# Side-chain swaps in a minibinder against a Pseudomonas GNAT family N-acetyltransferase

The binder covers a largely acidic surface on a GNAT family N-acetyltransferase from Pseudomonas. The site takes in a glutamate-rich helix, strands bearing aromatic side chains, and loops that mix carboxylates with nonpolar residues. All structures and binding effects described here come from computation, and none from measurement in a laboratory.

Target sequence: MLEGPSRPRGESNMPISNPRVLLVPLATPEEQAHCRSLRVQDDQLDFVATNAESLQEAAESPWCQPLAIRAADSGEMVGFLMHALDPDENSRWIYRLMIDQQYQGRGYGRAALRATVALLRDLPGGPGVALGVVPENTGARQLYAAEGFVETGEIIGRELVMRLSPA

Starting binder, 67 residues: SVERDIERLMERVEAADEPWPKEEAMAEAYAILERHGVPEEEAREFRRKFRHEFRVYRQYYRAYKER

Computed backbone of the complex, before any changes:
């Protein structure tokens, strides 16, 4: 939703690098504190859960898997992602995917989405992959569609459900 | 009916001064389904939908509560 492809940095036609990322568990209290400190630039954060709220949800639910998004070349934590198993269907949901404001506009958001899809698609049992997106975020909807997600017509609260088509 | 009992549960959840923990809301939804003897296939689909609806509600709770 708040990722750079839907909001260009104001540079016309400048090439955007295509960095590699790693998705890594948050193992220590220091890593979790660092994750909670990450920020997106848009004040719309008043309307969307924070990383702290997501980590609290993960502490309450064994189905949630919070992960740091780290730049592969430097090891820096550039973002956060959380996915969760739905125990009543064979699917995993991407609950949160954010890139820290200092790293936006460098291609990390697209790289993180691709890495997440690859990770989840390769899980044993072949779980479906799903996410929600507000209708007004047309940039995110286009990005998700480019990665193989399809709008199903399902609506949950304010969000359209998109599901990854089978491989 | 199951629908009416779930509606009453959500009224209690929305009226609360603090957001309900997800697992507590799910436990009450499960109890409603068990009380009504809902067959497992139907109960599973209902739990799936309720879980996702509650997740979305919780995700926007802070913004929604004050506006």
């Amino acid at each position: 939703m708040l990722e750079g492809p839907s909001r260009p940095r104001g540079e016309s036609n400048m090439p955007i690098s295509n960095p590699r990322v790693l998705l890594v568990p948050l193992a220590t209290p220091e890593e979790q504190a660092h994750c909670r400190s990450l920020r997106v630039q848009d004040d719309q954060l008043d309307f969307v859960a924070t990383n702290a709220e997501s980590l609290q949800e993960a502490a309450e639910s064994p189905w949630c898997q919070p992960l740091a998004i780290r730049a592969a070349d430097s090891g820096e934590m550039v973002g956060f992602l959380m996915h969760a198993l739905d125990p009543d269907e064979n699917s995993r949901w991407i609950y949160r995917l954010m890139i820290d404001q200092q790293y936006q506009g460098r291609g990390y958001g697209r790289a993180a989405l691709r890495a997440t899809v690859a990770l989840l698609r390769d899980l044993p049992g072949g779980p479906g992959v799903a996410l929600g997106v507000v209708p007004e975020n047309t940039g995110a909807r286009q990005l998700y569609a480019a990665e193989g997600f399809v709008e199903t017509g399902e609506i949950i609260g304010r969000e359209l459900v998109m599901r990854l088509s089978p491989a | 009916s199951v629908e009416r009992d779930i509606e009453r549960l959500m009224e209690r959840v929305e009226a609360a001064d603090e957001p309900w923990p997800k697992e507590e809301a799910m436990a009450e939804a499960y109890a409603i389904l068990e009380r009504h003897g809902v067959p497992e296939e139907e109960a599973r689909e209902f739990r799936r939908k309720f879980r996702h609806e509650f997740r979305v509600y919780r995700q926007y709770y802070r913004a929604y509560k004050e506006r």

At the start, binder helix 3 makes most of the contacts. Its arginines pair with target carboxylates such as E57, E60, D88 and E89, while binder V56, Y60 and A63 lie against the loops holding target F47 and I156. Each trial alters the working design, meaning the best variant up to that point.

## Trial 1: A63L/R67M

Binder A63, in helix 3, rests against target F47, while the terminal R67 has no steady partner. The predicted outcome for A63L/R67M is essentially no change in affinity, and the swaps are not kept. L63 still meets F47 and M67 stays free, so the extra nonpolar bulk appears to find little to cover.

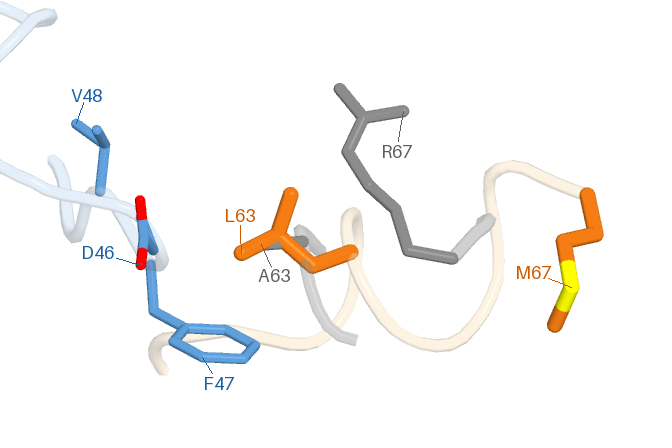
A63L/R67M near target D46, F47 and V48, with old side chains in gray, new ones in orange and target residues in blue. Only one of the repeated predictions is pictured each time, with dashes for its possible hydrogen bonds; a bond that most other predictions lack is treated as absent in the text.

## Trial 2: R47N

Binder R47, in helix 3, forms a salt bridge with target D88. Where R47N is made, predicted affinity slips, and the swap is dropped. The variant cannot be placed reliably on the target. Asparagine is short and neutral, so loss of the charge pair is a plausible cause.

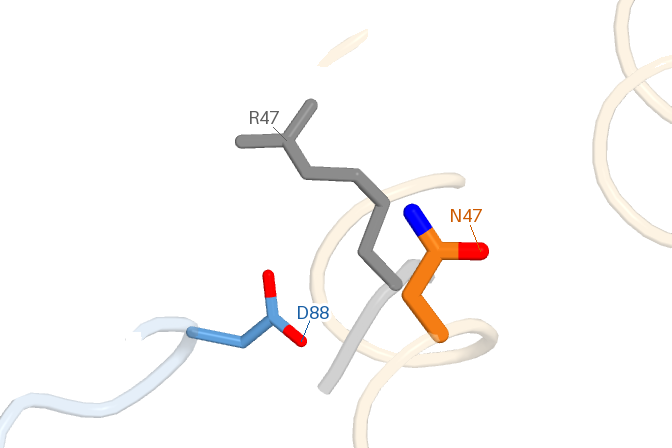
R47N beside target D88.

## Trial 3: K22V/H52R

Binder K22, in helix 2, pairs with target E57. Binder H52, in helix 3, hydrogen-bonds to target D86 and lies against it, W93 and I156. Next to the working design, the K22V/H52R variant is predicted to bind far better, and both swaps carry forward.

R52 keeps the W93 and I156 contacts and forms salt bridges with target E89 and E154, although it nears the like charge of target R163. V22 only grazes E57, and binder R51 loses its bridges to target D86 and D88. Arginine's reach may help, but this trial cannot divide the credit between the swaps.

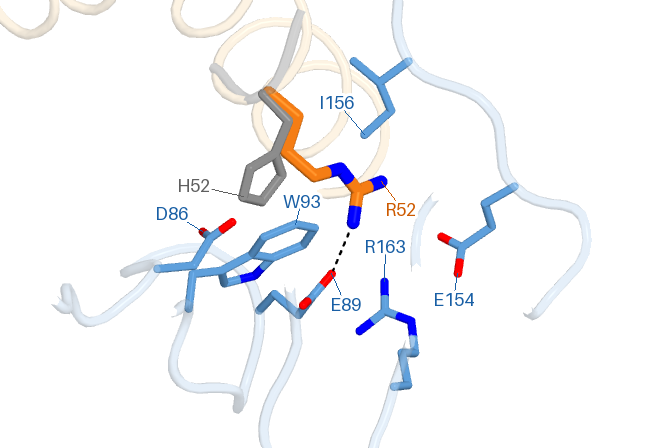
H52R among target D86, E89, W93, E154, I156 and R163.

## Trial 4: R52I

Binder R52 now combines packing against target W93 and I156 with bridges to E89 and E154. With R52I, the modelled interface is likely worse than that of the working design, so arginine stays. Isoleucine keeps the packing but cannot form the bridges. Binder R51 regains its own, while binder E23 and R44 lose contacts. Nonpolar contact alone seems insufficient at position 52.

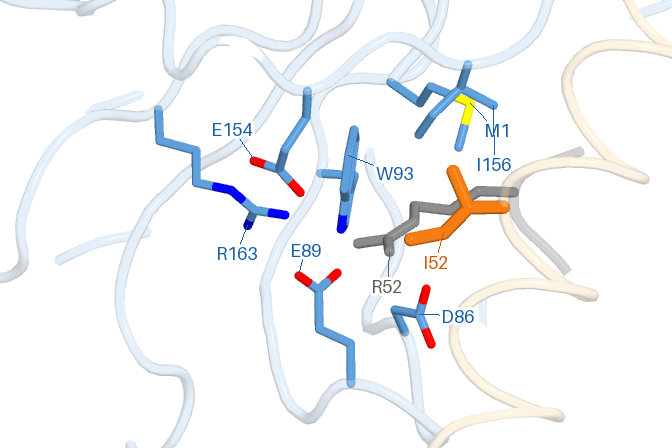
R52I with target D86, E89, W93, E154, I156 and R163.

## Trial 5: R47M/E53F

Binder R47 lies against target D88 and pairs with its charge, and binder E53, also in helix 3, touches target I156. Introduced into the working design, R47M/E53F produces a loss in predicted binding and is set aside. M47 hardly reaches D88, and F53 only brushes I156. The missing positive charge fits the R47N result, though the phenylalanine may share the blame.

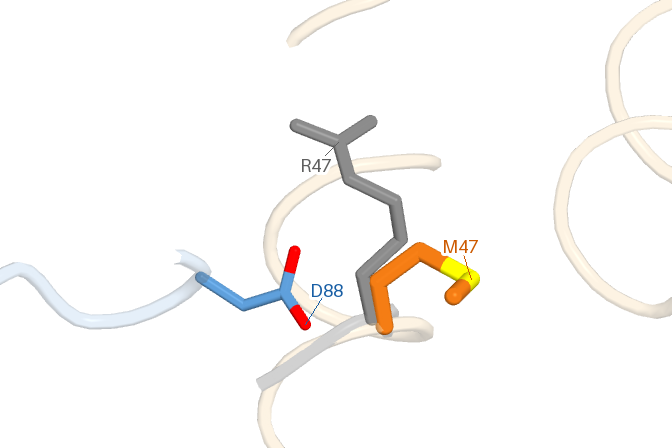
R47M next to target D88.

## Trial 6: R58P

Binder R58, within helix 3, lies along target E57 and bridges to target E60. For R58P, the predicted outcome is a large loss of affinity, and R58 stays. No dependable bound arrangement emerges. Proline removes the charge and lacks the backbone hydrogen that a helix needs, so it probably also distorts the main binding helix.

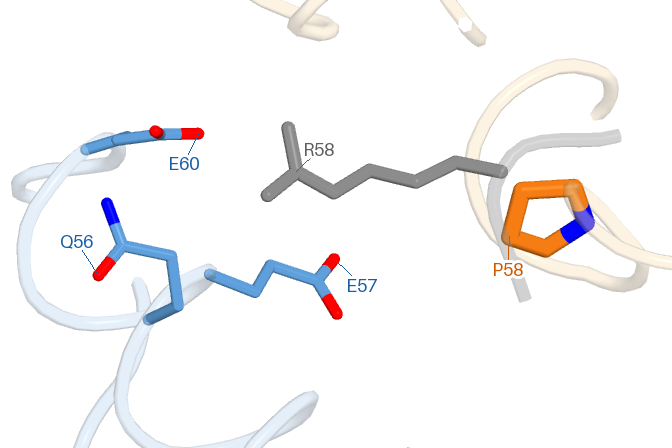
R58P opposite target Q56, E57 and E60.

## Trial 7: F54V

Binder F54 sits in helix 3 with no lasting target contact. Where F54V is made, computed affinity climbs sharply, and the swap joins K22V/H52R in the working design.

V54 has no steady target contact either. Elsewhere, binder Y60 gains packing against target V134, and binder R52 loses its bridge to target E154. These shifts do not readily explain so large a gain. The smaller side chain may let the binder's helices settle differently, but that is conjecture.

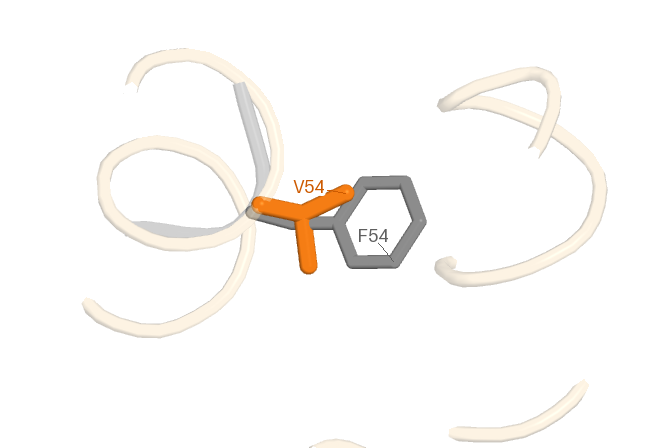
F54V, with no target residue near enough to draw.

## Trial 8: R44N

Binder R44, early in helix 3, leans on target D88. Compared with the working design, the R44N variant is expected to bind worse, and it is not kept. N44 hydrogen-bonds to the D88 backbone and other polar contacts appear, but binder R48 loses its bridge to target E89. The new contacts may not repay the removal of positive charge beside an acidic loop.

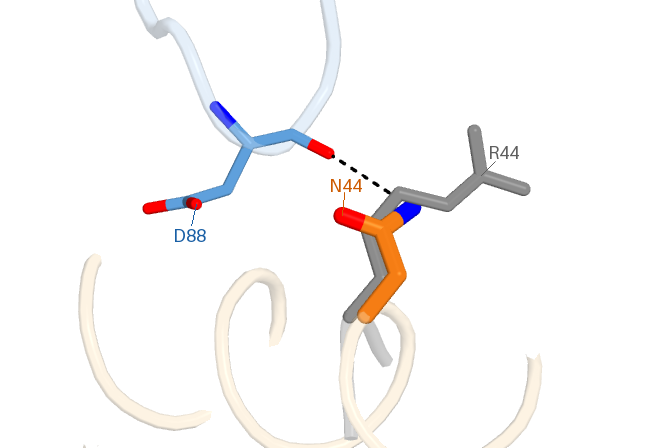
R44N alongside target D88.

## Trial 9: Y30R/Y60H

Binder Y30, in helix 2, just brushes target D88. Binder Y60, in helix 3, nestles among target V48, V134, R158 and E159 and hydrogen-bonds to E159. The modelled interface for Y30R/Y60H is likely on a par with that of the working design, which stays unchanged.

R30 finds no steady partner, suggesting that added charge needs a suitable position to be useful. H60 gives up V48 and V134 but holds R158 and E159, hydrogen bond included, which may be enough.

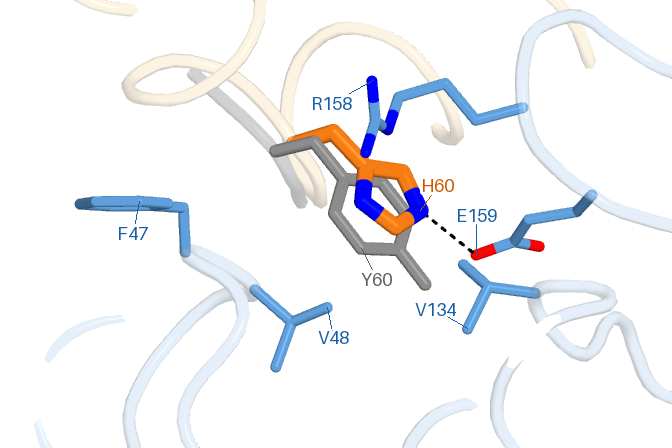
Y60H among target F47, V48, V134, R158 and E159.

## Trial 10: E53L/Y64K

In helix 3, binder E53 now only skims target I156, as binder Y64 does target G157 and R158. Introducing E53L/Y64K produces a loss in computed binding, and neither swap is retained. L53 settles against I156, K64 has no stable contact, and binder Q59 loses its packing with target V48. Lysine may be unwelcome near the positive R158, but neither swap is tested alone.

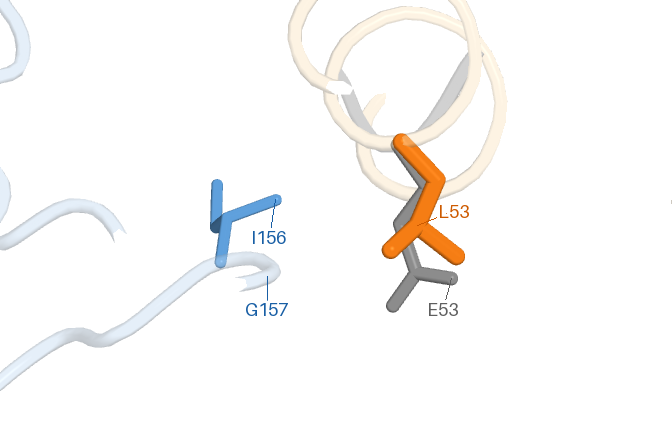
E53L near target I156 and G157.

## Trial 11: Y60H

This swap changes binder Y60 alone, with its bond to target E159 and its packing against the surrounding loops. The predicted outcome for Y60H is about the same affinity, so tyrosine stays. Histidine keeps the E159 bond, touches target V48 and R158, and adds a hydrogen bond to the backbone of target F47. Binder Y64 engages R158 as binder A63 leaves F47. A smaller polar ring appears able to do much the same job.

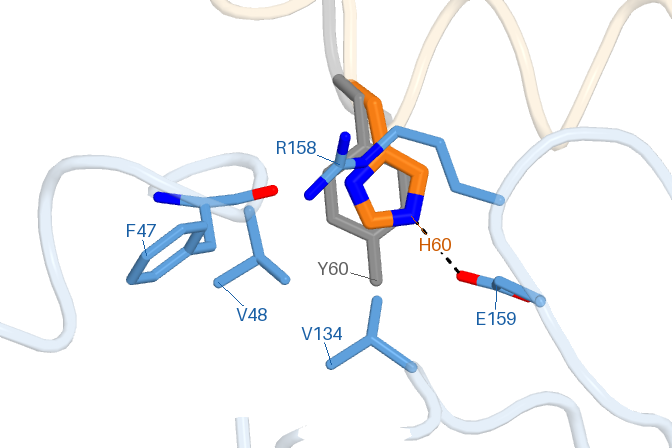
Y60H on its own, with target F47, V48, V134, R158 and E159.

## Trial 12: Y60Q

Glutamine replaces the same binder ring between target V48, V134, R158 and E159. Where Y60Q is made, predicted affinity falls steeply, and the swap is dropped. Q60 makes only glancing contact with R158, and binder Q59, R62 and A63 lose contacts with target V48 or F47. Since histidine is tolerated and glutamine can also form hydrogen bonds, the flat, rigid ring is probably what matters.

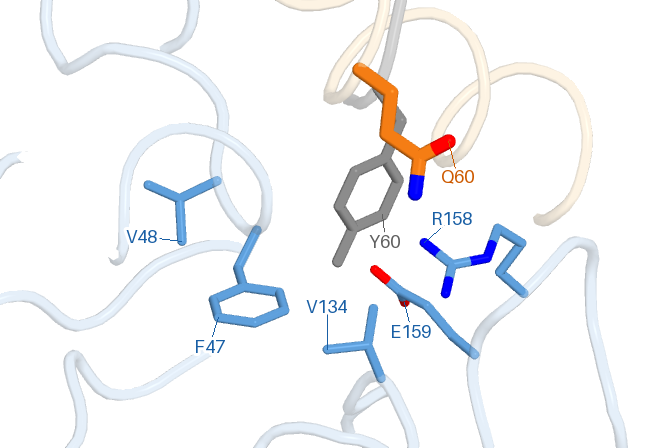
Y60Q amid target F47, V48, V134, R158 and E159.

## Trial 13: E23L

Binder E23, in helix 2, sits against target S61 and hydrogen-bonds to it. Next to the working design, the E23L variant is modelled as binding far worse and is discarded. Its placement on the target is uncertain. Leucine's side chain cannot accept a hydrogen bond, so the swap may remove a polar anchor for helix 2.

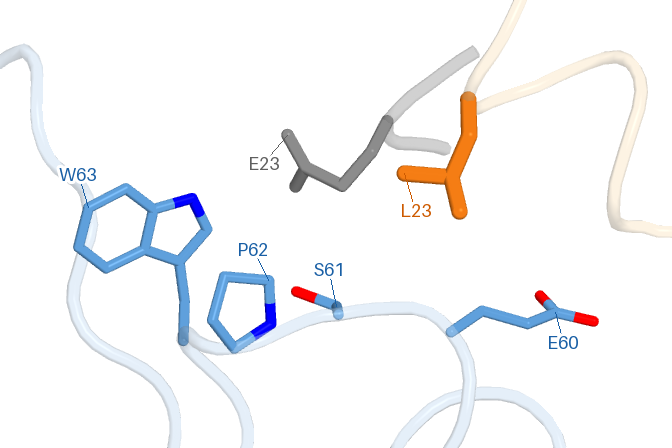
E23L laid onto the earlier design's pose, near target E60, S61, P62 and W63.

## Trial 14: P21K

Binder P21, in the loop before helix 2, rests on target E60. With P21K, the computed interface is likely far worse than that of the working design, so proline stays. Lysine might seem suited to a neighbouring glutamate, yet no reliable complex is predicted. Proline's rigidity may be needed to shape the approach to helix 2.

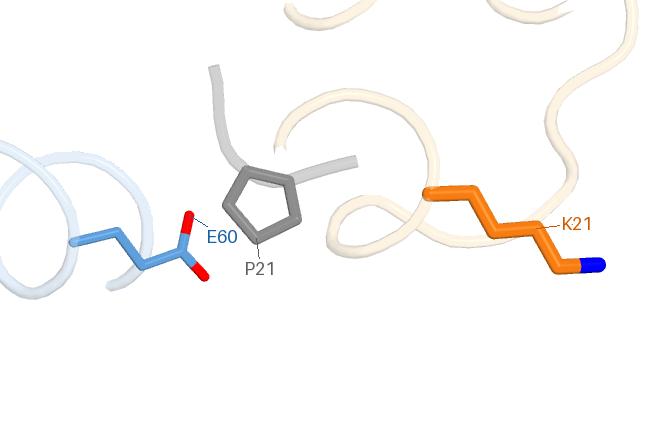
P21K overlaid on the earlier design's pose, beside target E60.

## Trial 15: E23F

An aromatic ring takes the place of binder E23, the hydrogen-bond partner of target S61. Introduced into the working design, E23F produces a large loss in predicted binding and is not carried forward. The bound position is again unresolved. Leucine and phenylalanine differ in shape but fare alike, which points to the missing carboxylate as the likely cause.

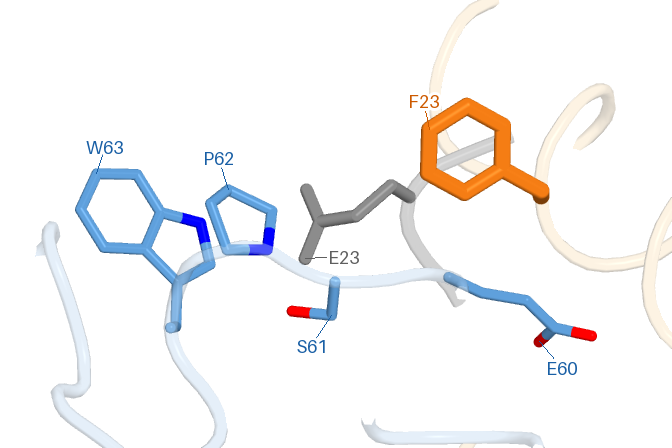
E23F placed on the earlier design's pose, with target E60, S61, P62 and W63.

## Trial 16: R47Y/R62T

Binder R47 pairs with target D88. Further along helix 3, binder R62 bridges to target E53 and hydrogen-bonds to the backbone of target V48. For R47Y/R62T, the prediction is a large loss of affinity, and both arginines stay.

Y47 still touches D88 but forms no salt bridge, and T62 has no steady target contact. Losing charge pairs toward both ends of the helix probably explains the result, though the share due to R62T is unknown.

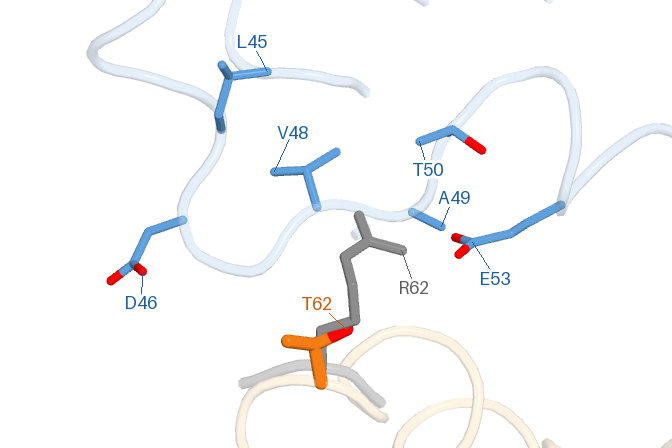
R62T facing target D46, V48, A49, T50 and E53.

## Trial 17: R48K

Binder R48, in helix 3, bridges to target E89 and E154 while lying close to the positive target R163. Where R48K is made, predicted affinity is roughly preserved, and the working design keeps R48. Lysine holds the E89 bridge and also touches target D88. It gives up E154 but no longer crowds R163, and these effects may cancel.

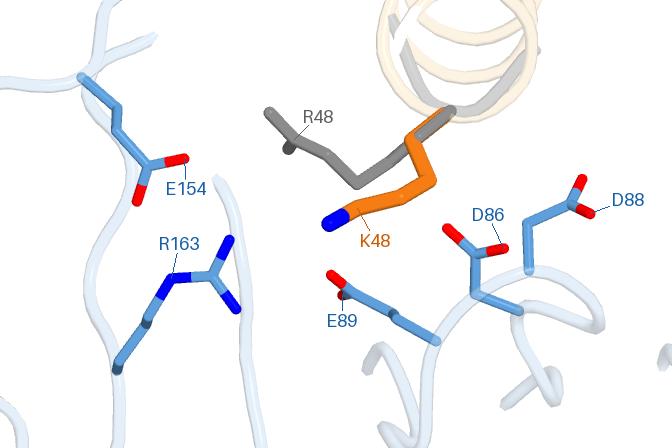
R48K among target D86, D88, E89, E154 and R163.

## Trial 18: R51Y

Binder R51, midway along helix 3, lies against target P87. Set against the working design, the R51Y variant is predicted to bind far worse and is left behind. With no trustworthy bound structure, contacts cannot explain the loss. A stiff ring may fit poorly where a flexible chain lay, or the nearby acidic loop may favor a positive charge even without a steady bridge.

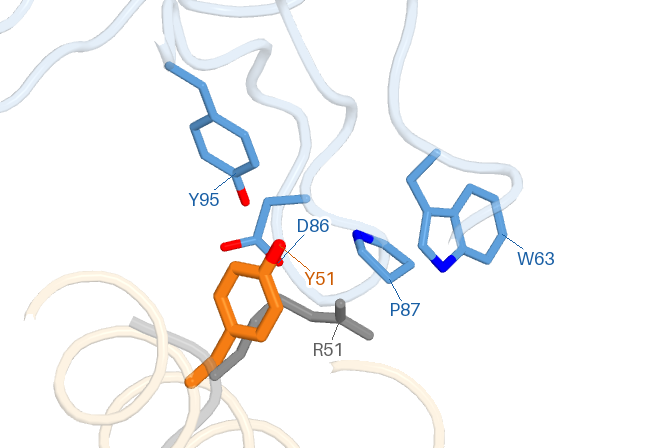
R51Y superimposed on the earlier design's pose, near target W63, D86, P87 and Y95.

## Trial 19: R52T/Q59I

In helix 3, binder R52 now rests on target W93 and I156. Binder Q59 touches target V48 and shares a backbone-to-backbone hydrogen bond with target A49. The modelled interface for R52T/Q59I is likely far worse than that of the working design, and both swaps are dropped.

T52 reaches only I156, while I59 keeps the backbone bond but loses V48. Binder R48 also loses its bridge to target E89. Shorter, branched side chains seem to lack the necessary reach, consistent with R52I, although either swap could dominate.

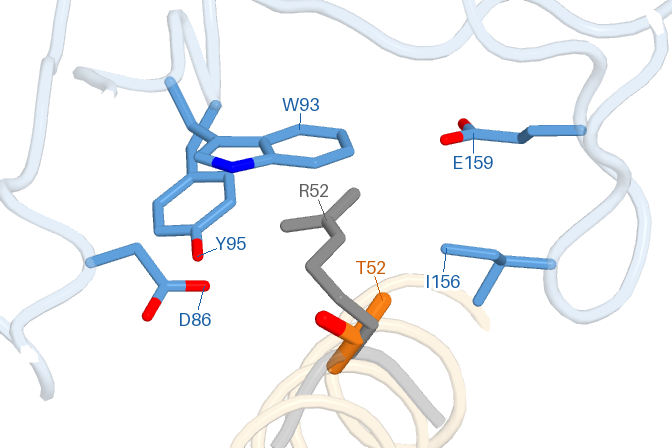
R52T with target D86, W93, Y95, I156 and E159.

## The best design: K22V/H52R/F54V

The top variant in the series carries K22V/H52R/F54V. It is predicted to bind far better than the start, and its interface is modelled with confidence.

Final sequence: SVERDIERLMERVEAADEPWPVEEAMAEAYAILERHGVPEEEAREFRRKFRREVRVYRQYYRAYKER

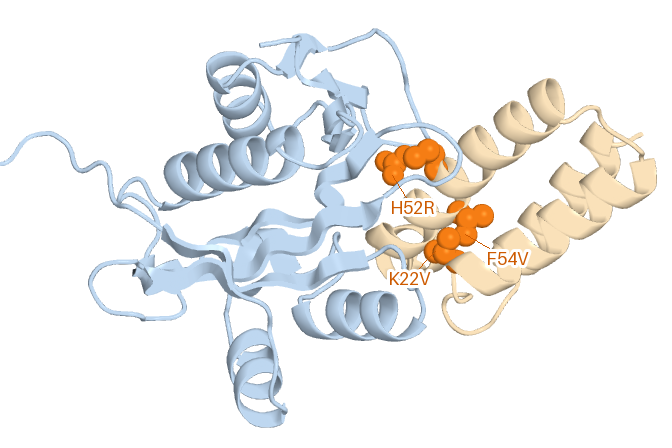
The whole final complex, with the target in pale blue, the binder in pale orange and the K22V/H52R/F54V side chains as orange spheres.

## What this target wants from a binder

The predictions favor an unbroken helix 3 that lays long, positive side chains along the acidic surface. Binder R44 and R47 meet target D88, binder R55 and R58 pair with target E57 and E60, and binder R62 reaches target E53. Binder position 48 accepts lysine or arginine opposite target E89. Arginine fares best among the residues tried at binder position 51, against target P87, and at 52, against target W93 and I156.

Beyond charge, they favor a ring able to hydrogen-bond to target E159 at binder position 60, either tyrosine or histidine. They also favor glutamate at binder position 23, facing target S61, and proline at 21. Valine is preferred to phenylalanine at binder position 54, so positions without target contact deserve attention too. Binder V22 is never tested apart from H52R, leaving its own value open.

The predictions argue against neutral replacements for the interface arginines, proline within helix 3, nonpolar residues at binder position 23 and loss of the ring at 60. Variants that add nonpolar side chains at binder positions 53, 63 or 67, all tested in pairs of swaps, bring no predicted gain.